# A minibinder against a bacterial ArsR family regulator

A phenylalanine stands out on one helix of this bacterial ArsR family transcriptional regulator, in a largely helical site that mixes leucines with arginines. A 92-residue minibinder was designed against that surface.

Target sequence: MHRPDEITRICRALAVETRMRILGHLRGGALCVGALAARLNVTQSAVSQHLRILRDAGLVSPDRRGYFIHYRLNEKALLDCAEVFRRKLLGFAKSAHNDATEKGGEKPCARRKASARSRRI

Starting binder: NSAGIKLSEDDDILIDAVLKYYGRKNILEALFMTEEDDEHDFRVAVLGRINLLLVFGGMEKEFREALRKAGQSEEKIDKIINAQLSAYNSAQ

Computed backbone of the complex, before any changes:
């Protein structure tokens, strides 16, 4: 179960292509800052800042391995959040069709109801 | 923070298509969002959720259809969707 502030941090982290590329490189196993910087062709400082944002969002975690801290992907957190969103969003699409059908066709699939003026976007 | 995040023209096309296809109110409710005072902050927040759903939520078909309904050609749809997917999928 996700709190609103956790959801916001997750989704803001995913709005940046470099952070998505970091997550992609971590699919095969944990990597240190230096390895990520080399694969992304960016500075270690930039990678460290992105990793801090990802860690704060719970999307990566540190994993000590020898001299360097390695970072591991929390793919379950991403998949769980996505599934909740998917179900709610697809539920709206399904409900809209069912509502039109279940209400006997006297309420057509039109966006606006005759009496619901204050519900416009 | 979202002030340093730039949205490309293709990002904006995708955001607009998804908002129109599902409705802004439905997006806010389904994706645990509130209206942002800054439209840029709102659009960044929507993009992050689109990427989450596209890459981890299995909604590629739905978002392609949203772009189609927005009048985009199949070539443009492929460009937009594959760009978002490749950031995660091609990084190995």
């Amino acid at each position: 179960m996700h709190r609103p502030d956790e959801i916001t941090r997750i989704c803001r982290a995913l709005a940046v292509e470099t952070r998505m590329r970091i997550l992609g490189h971590l699919r095969g196993g944990a990597l240190c800052v230096g390895a990520l910087a080399a694969r992304l062709n960016v500075t270690q400082s930039a990678v460290s800042q992105h990793l801090r944002i990802l860690r704060d969002a719970g999307l990566v975690s540190p994993d000590r391995r020898g001299y360097f801290i390695h970072y591991r992907l929390n793919e379950k957190a991403l998949l769980d959040c996505a599934e909740v969103f998917r179900r709610k969003l697809l539920g709206f699409a399904k409900s809209a069709h069912n509502d039109a059908t279940e209400k006997g066709g006297e309420k057509p699939c039109a966006r606006r109801k005759a009496s619901a003026r204050s519900r416009r976007i | 923070n979202s002030a340093g995040i730039k949205l490309s023209e293709d990002d904006d096309i995708l955001i607009d298509a998804v908002l129109k296809y599902y409705g802004r109110k439905n997006i806010l409710e389904a994706l645990f969002m509130t209206e942002e005072d800054d439209e840029h902050d709102f659009r960044v927040a929507v993009l992050g959720r689109i990427n989450l759903l596209l890459v981890f939520g299995g909604m590629e078909k739905e978002f392609r259809e949203a772009l189609r309904k927005a009048g985009q050609s199949e070539e443009k749809i492929d460009k937009i969707i594959n760009a978002q997917l490749s950031a995660y999928n091609s990084a190995q």

Every structure and outcome here was predicted by computation, and none was tested in the laboratory. Each variant was made by mutating the current lead, initially the starting binder, and was compared with it.

## The central helix and its surroundings

The first variant changed glycine 48 to leucine and arginine 49 to asparagine, both in the binder's third helix. Gly48 had grazed the target's Cys11, Leu14 and Ala15, while Arg49 lay against Cys11 and Phe85. Predicted binding was much weaker. Leu48 pressed on the target's Leu14, Ala15, Val16 and Met20, Asn49 kept only Phe85, and the binder shifted. The leucine may have crowded a close approach between helices, though the two mutations could not be separated.

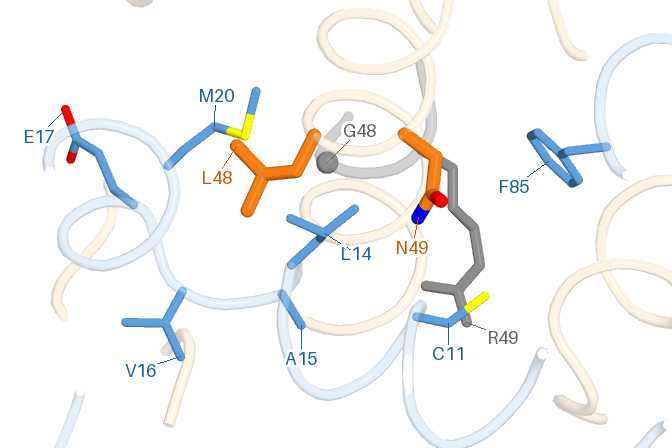
Glycine 48 to leucine and arginine 49 to asparagine near the target's Leu14, Ala15 and Phe85, with the old binder overlaid on the new pose (old side chains gray, new ones orange, target residues blue). The close-ups each come from a single predicted structure, whose polar contacts are dashed; some don't hold up in repeat predictions, and the text doesn't count them.

Asparagine 51 to valine was paired with glycine 57 to tryptophan. Asn51 had hydrogen-bonded to the backbone of the target's Leu14, and Gly57, in a loop, had brushed Ala82 and Arg86. The variant was far inferior by the score. Val51 met the target's Met20, while Trp57 spread over Leu79, Ala82, Glu83 and Arg86 and bonded to the Leu79 backbone. The pose moved. Valine's inability to supply the Leu14 hydrogen bond, the tryptophan's bulk, or both could have been responsible.

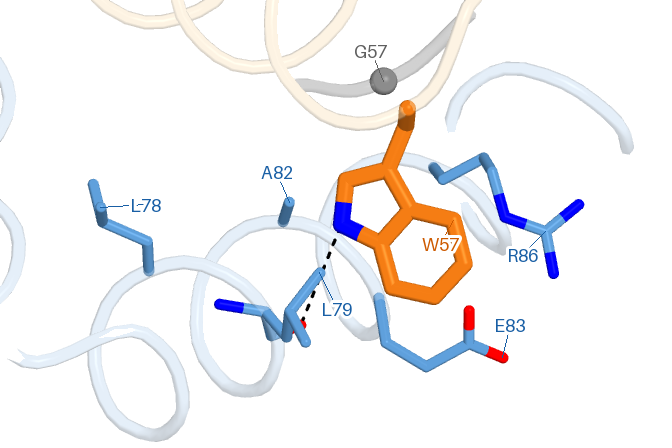
Glycine 57 to tryptophan beside the target's Leu79, Ala82, Glu83 and Arg86.

Next came asparagine 1 to proline with phenylalanine 56 to leucine. Asn1, at the binder's tip, had just reached the target's Arg12, and Phe56, in the third helix, had covered Leu78 and Leu79. Predicted affinity was much lower. Leu56 retained both partners and Pro1 grazed the target's Ile53, but the binder shifted, and its Asn89 and Ala91 lost their backbone hydrogen bonds to the target's Arg27. The local contacts did not explain so large a drop.

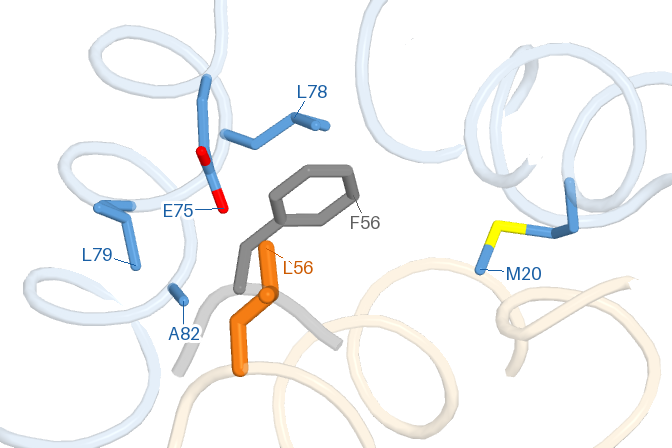
Phenylalanine 56 to leucine near the target's Leu78 and Leu79.

Leucine 52 to arginine altered a third-helix residue nestled among the target's Leu14, Leu78, Cys81, Ala82 and Phe85. Predicted binding was sharply reduced, and the complex could not be modelled with confidence. Burying a long, charged side chain in this hydrophobic pocket, with no acidic partner, was probably too costly.

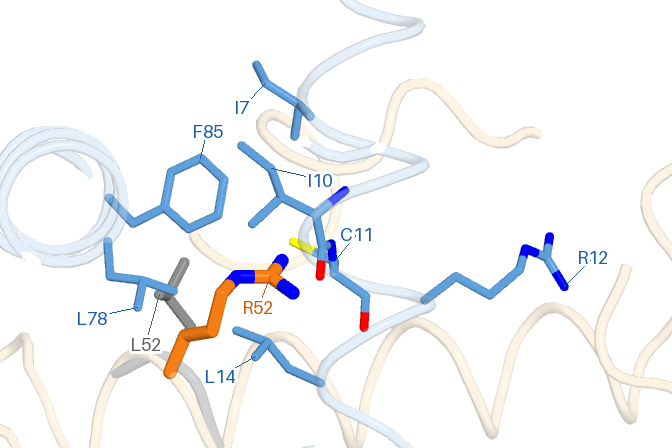
Leucine 52 to arginine among the target's Leu14, Leu78 and Phe85, with the variant overlaid on the earlier pose.

## The edges at Phe92 and Val16

In the binder's second helix, glutamate 29 to leucine replaced a residue that had rested on the target's Phe92. Predicted binding was weaker. Leu29 found no lasting partner and the pose shifted. Leucine might seem a natural match for an aromatic ring, but the longer glutamate may have reached it better or suited this exposed edge.

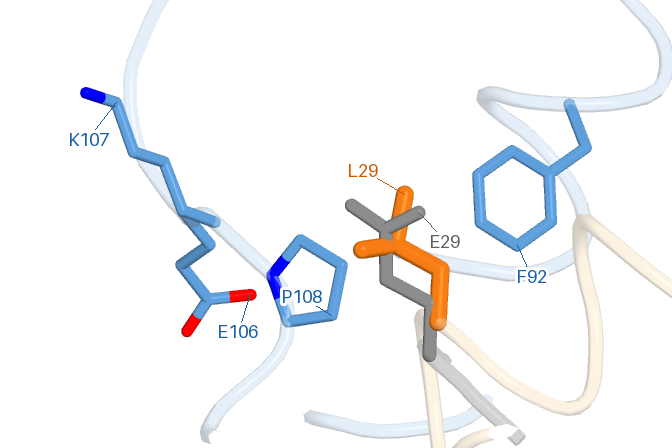
Glutamate 29 to leucine near the target's Phe92.

Isoleucine 5 to aspartate changed a residue in the binder's opening loop that had leaned on the target's Val16. This variant was inferior by the score. Asp5 made only glancing contact with the valine, and the binder's Ala91 lost its backbone bond to the target's Arg27. A short, charged side chain was probably a poor cover for a hydrophobic spot.

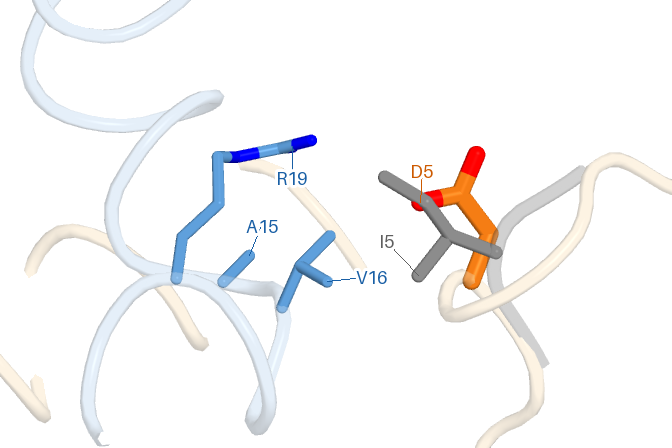
Isoleucine 5 to aspartate beside the target's Val16.

## The pocket around Leu14

Leucine 52 to alanine shortened the side chain held between the target's Leu14, Leu78, Cys81, Ala82 and Phe85. Predicted affinity was lower. Ala52 only skimmed Leu14 and Ala82, presumably leaving a cavity. Taken with the arginine variant, this suggested that the pocket needed filling, and that a charged occupant cost more than an undersized one.

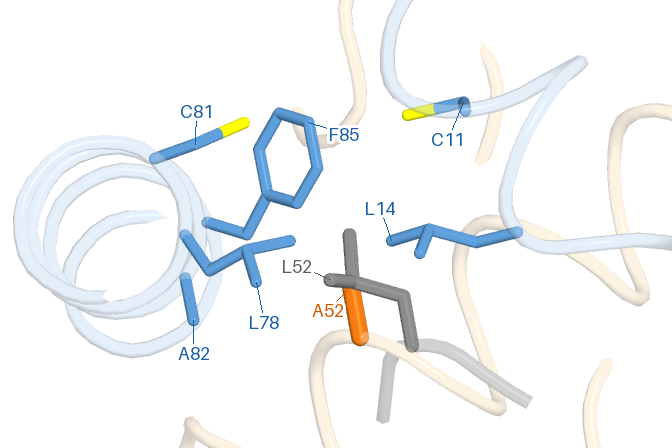
Leucine 52 to alanine among the target's Leu14, Leu78, Ala82 and Phe85.

Glycine 48 to tyrosine was tested alone, at the position that had lightly touched the target's Cys11, Leu14 and Ala15. Predicted binding was reduced. Tyr48 sat on Ala15, but the binder moved, losing its Asn51 bond to the target's Leu14 and its contacts from Ile5 to Val16 and from Arg49 to Phe85. The ring apparently wedged the surfaces apart.

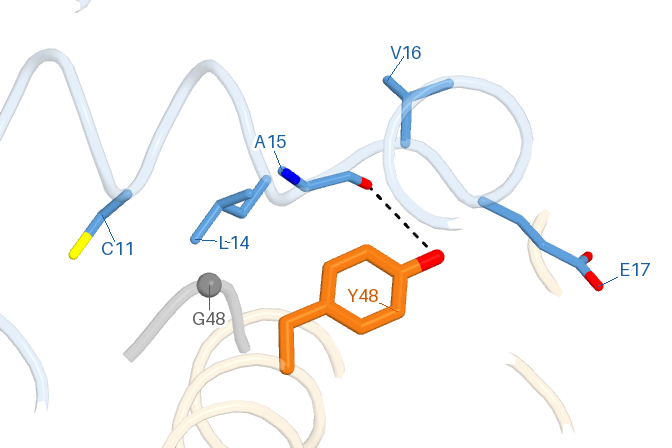
Glycine 48 to tyrosine beside the target's Cys11, Leu14 and Ala15.

Another variant combined glycine 48 to phenylalanine, facing that same patch, with methionine 59 to glutamine. Met59, in a binder loop, had lain against the target's Arg86, Leu89 and Leu90. Predicted binding was far weaker, and no reliable pose emerged. Crowding at position 48 would fit both earlier variants there, although a more polar residue beside the target's leucines could also have contributed.

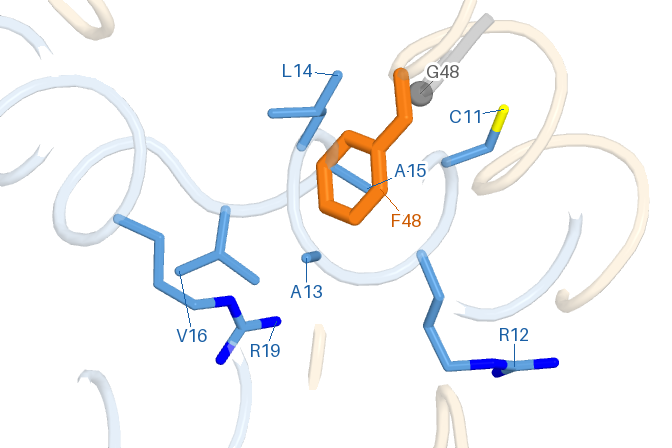
Glycine 48 to phenylalanine near the target's Cys11, Leu14 and Ala15, with the variant overlaid on the earlier pose.

## The target's first helix and the flanks of the site

Aspartate 11 to glutamate accompanied phenylalanine 32 to histidine. Asp11, in the binder's first helix, had no consistent target partner, whereas the loop residue Phe32 had touched Ile7, Val84, Phe85 and Lys88. The pair was superior by the score and became the current lead. Glu11 stayed clear of the target and His32 lay against its Pro4. The binder's Tyr22, Asn51 and Leu53 gained the target's Phe92, Met20 and Ala82, respectively, while Glu29 and Ala30 gave up contacts. The binder may have settled more comfortably, but neither mutation could be credited alone.

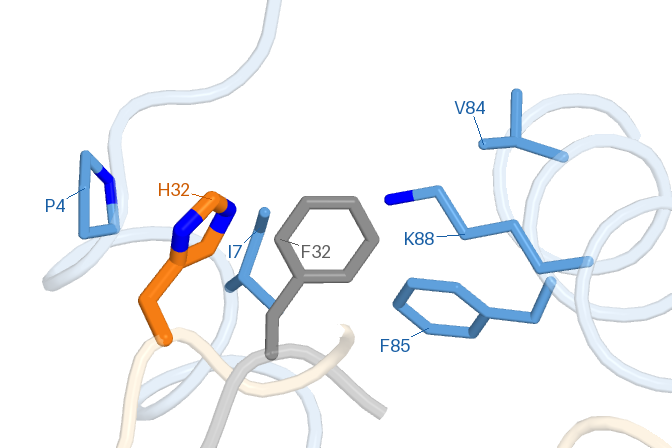
Phenylalanine 32 to histidine near the target's Pro4, Ile7, Val84, Phe85 and Lys88.

Alanine 45 to valine was then made with glutamine 72 to leucine. Ala45, in the third helix, had scarcely reached the target's Cys11, and Gln72, in a loop, had no regular contact. Predicted affinity was higher, and both mutations were carried forward. Val45 fitted against the target's Thr8, Cys11 and Arg12, and the binder's Met33 also met Thr8. Leu72 remained off the interface. A small gap filled by valine was the likelier explanation, though it was not tested separately.

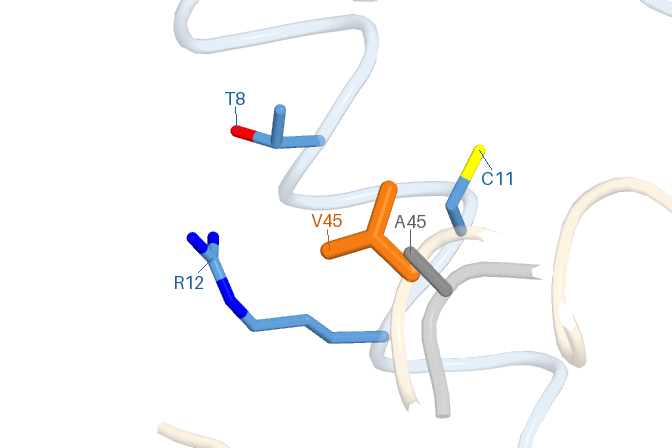
Alanine 45 to valine against the target's Thr8, Cys11 and Arg12.

Near the binder's C-terminus, tyrosine 88 to proline was combined with alanine 91 to threonine. Tyr88 had lain over the target's Leu23, Gly24 and Arg27, Ala91 had touched Gly24 and His25, and both had made backbone hydrogen bonds to Arg27. Predicted binding was greatly reduced. Pro88 kept Gly24 and formed a backbone bond with His25, but Thr91 lost contact and the binder's Asn89 also let go of Arg27. Proline lacks both the ring surface of tyrosine and a backbone NH, so it may have distorted this helix end, with threonine's share unknown.

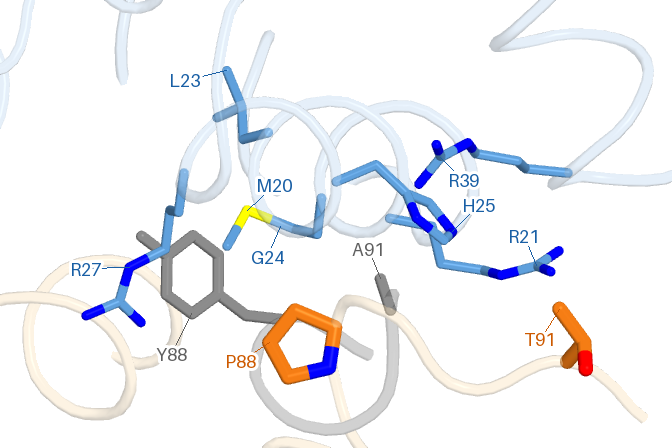
Tyrosine 88 to proline and alanine 91 to threonine near the target's Leu23, Gly24, His25 and Arg27.

Arginine 49 to methionine changed a third-helix residue that, in the current lead, rested on the target's Phe85 and Leu89. Predicted binding was stronger, and this variant took over as the lead. Met49 held the same partners, and the binder's Ile27 gained the target's Leu89 and Phe92. Methionine probably preserved arginine's reach while removing a charge from a hydrophobic surface. The asparagine tried earlier was also uncharged, but was short and polar and had come with a second mutation.

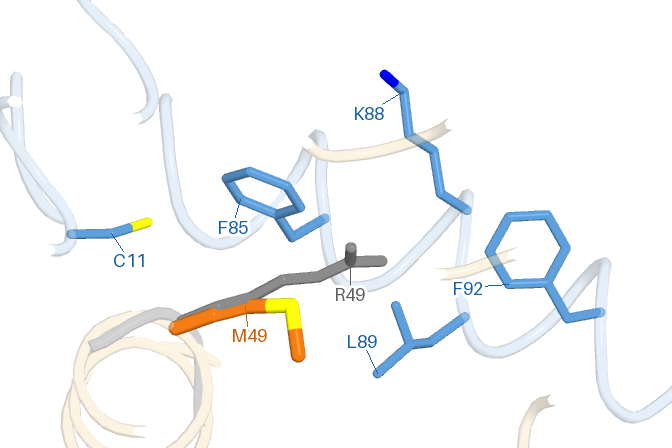
Arginine 49 to methionine beside the target's Phe85 and Leu89.

## The rim of the interface

Glutamate 62 to alanine was joined with glutamine 92 to lysine. Glu62, in the binder's fourth helix, had touched the target's Leu90, and the terminal Gln92 had brushed His25. Predicted binding was essentially unchanged, so the lead was kept. Ala62 lost its contact and Lys92 brought a positive charge near the target's Arg27. Solvent exposure may have softened both effects.

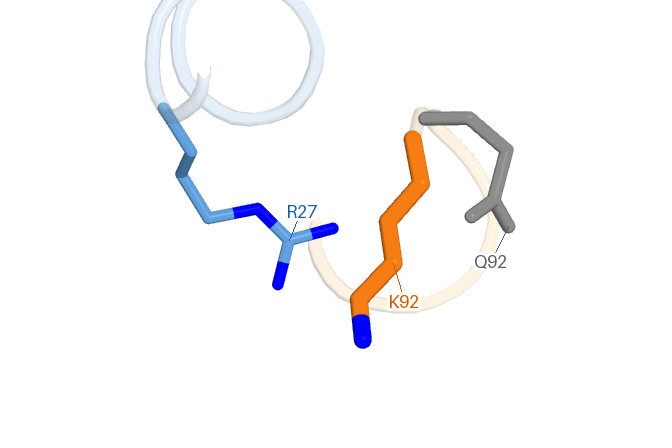
Glutamine 92 to lysine near the target's Arg27.

Lysine 20 to aspartate reversed a charge in the binder's first helix, where the lysine had no persistent target contact. The variant was about level by the score and was not adopted. Asp20 merely grazed the target's Ser115, suggesting that charge mattered little here.

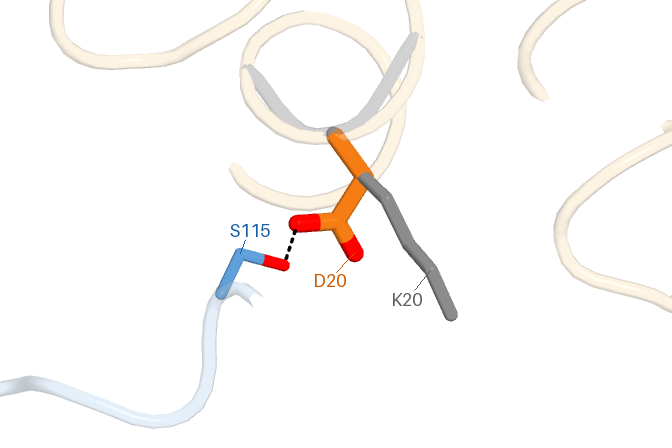
Lysine 20 to aspartate near the target's Ser115, with the old binder overlaid on the new pose.

Phenylalanine 56 to isoleucine revisited the binder residue covering the target's Leu78 and Leu79. Predicted affinity stayed about the same, and the lead remained. Ile56 touched both leucines and added Ala82, so an aromatic ring seemed unnecessary. The earlier drop with leucine might have reflected its different shape, the accompanying proline or the older background.

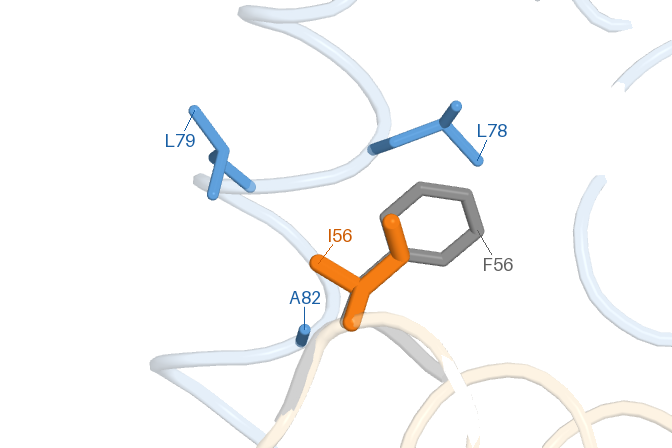
Phenylalanine 56 to isoleucine against the target's Leu78, Leu79 and Ala82.

Valine 55 to alanine trimmed a third-helix residue that had sat on the target's Met20. There was no clear change in predicted binding, and the valine stayed. Ala55 hardly reached the methionine, but the binder's Tyr88 picked up that contact and may have compensated.

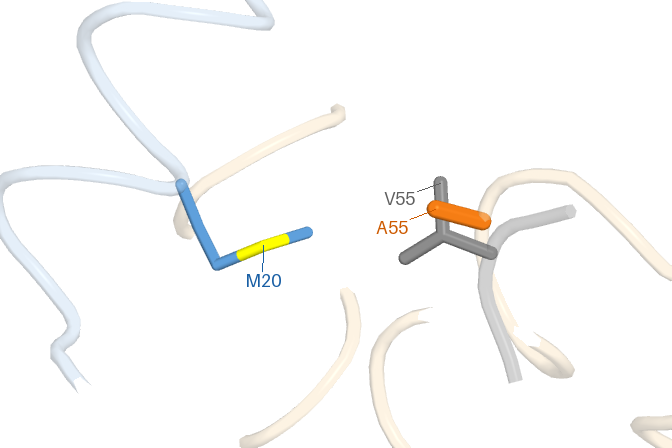
Valine 55 to alanine beside the target's Met20.

Tyrosine 22 to tryptophan came with alanine 87 to methionine. Tyr22, in the binder's first helix, had contacted the target's Leu89, Phe92 and Ala93, while Ala87, in the fifth, had touched Met20. The pair roughly tied with the lead by the score and was set aside. Trp22 kept Leu89 and Phe92 and bonded to the Leu89 backbone. Met87 reached the target's Glu17 and Met20 and made a backbone bond with Arg21. These gains may have been offset as the binder's Ile27 lost the target's Phe92 and its Phe63 lost Leu89.

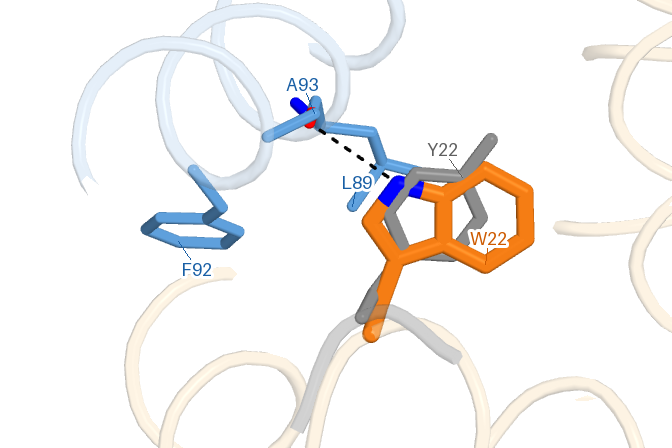
Tyrosine 22 to tryptophan near the target's Leu89, Phe92 and Ala93.

Lysine 20 to glutamate was tested with tyrosine 22 to phenylalanine. Lys20 had been clear of the target, and Tyr22 had met its Leu89, Phe92 and Ala93. Predicted binding was effectively unchanged, leaving the lead in place. Glu20 found no partner, and Phe22 retained Leu89 and Ala93. The tyrosine hydroxyl therefore appeared dispensable.

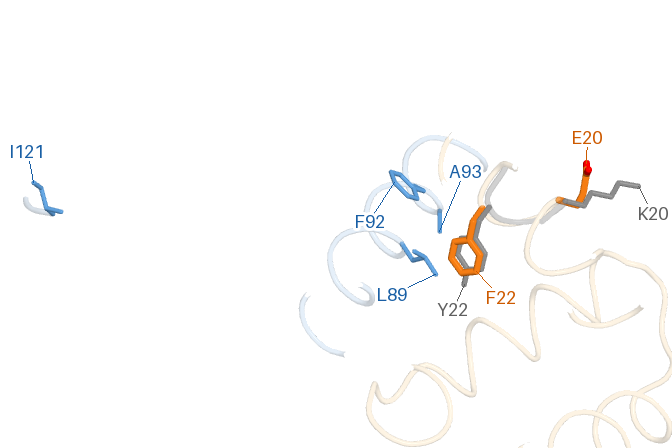
Tyrosine 22 to phenylalanine and lysine 20 to glutamate, shown with the target's Leu89, Phe92 and Ala93.

## The assembled interface

The best design was the lead that acquired Met49, and it also carried Glu11, His32, Val45 and Leu72. Its predicted binding was much stronger than that of the starting binder, and its interface was modelled with confidence.

Final binder: NSAGIKLSEDEDILIDAVLKYYGRKNILEALHMTEEDDEHDFRVVVLGMINLLLVFGGMEKEFREALRKAGLSEEKIDKIINAQLSAYNSAQ

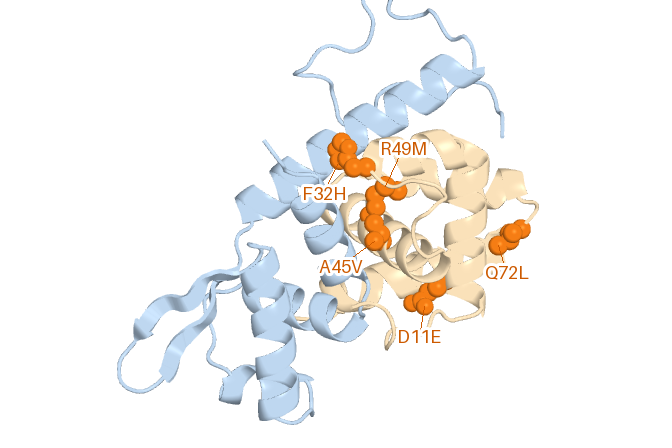
The whole final complex, with the target pale blue, the binder pale orange and the side chains that differ from the start as orange spheres.

The predictions favored a binder whose third helix fitted closely against the target's hydrophobic face. Position 52 needed a leucine-sized, nonpolar side chain in the pocket formed by the target's Leu14, Leu78 and Phe85. Position 49 did best with a long, uncharged methionine on Phe85 and Leu89, and position 48 with glycine. The binder's Val45 against the target's first helix, His32 beside Pro4 and Asn51 bonded to the Leu14 backbone were also favored, though each was judged only alongside another mutation.

Around that core, the predictions favored a hydrophobic residue at binder position 5 for the target's Val16, phenylalanine or isoleucine at 56 for Leu78 and Leu79, and an intact helix end around Tyr88 making backbone bonds to the target's Arg27. Position 22 accepted each aromatic tried, while 20 and 55 were tolerant. The changes to avoid were bulk at 48, charge or a cavity at 52, aspartate at 5, leucine at 29 and probably proline at 88. Added contacts from a larger side chain did not pay when the rest of the binder was displaced.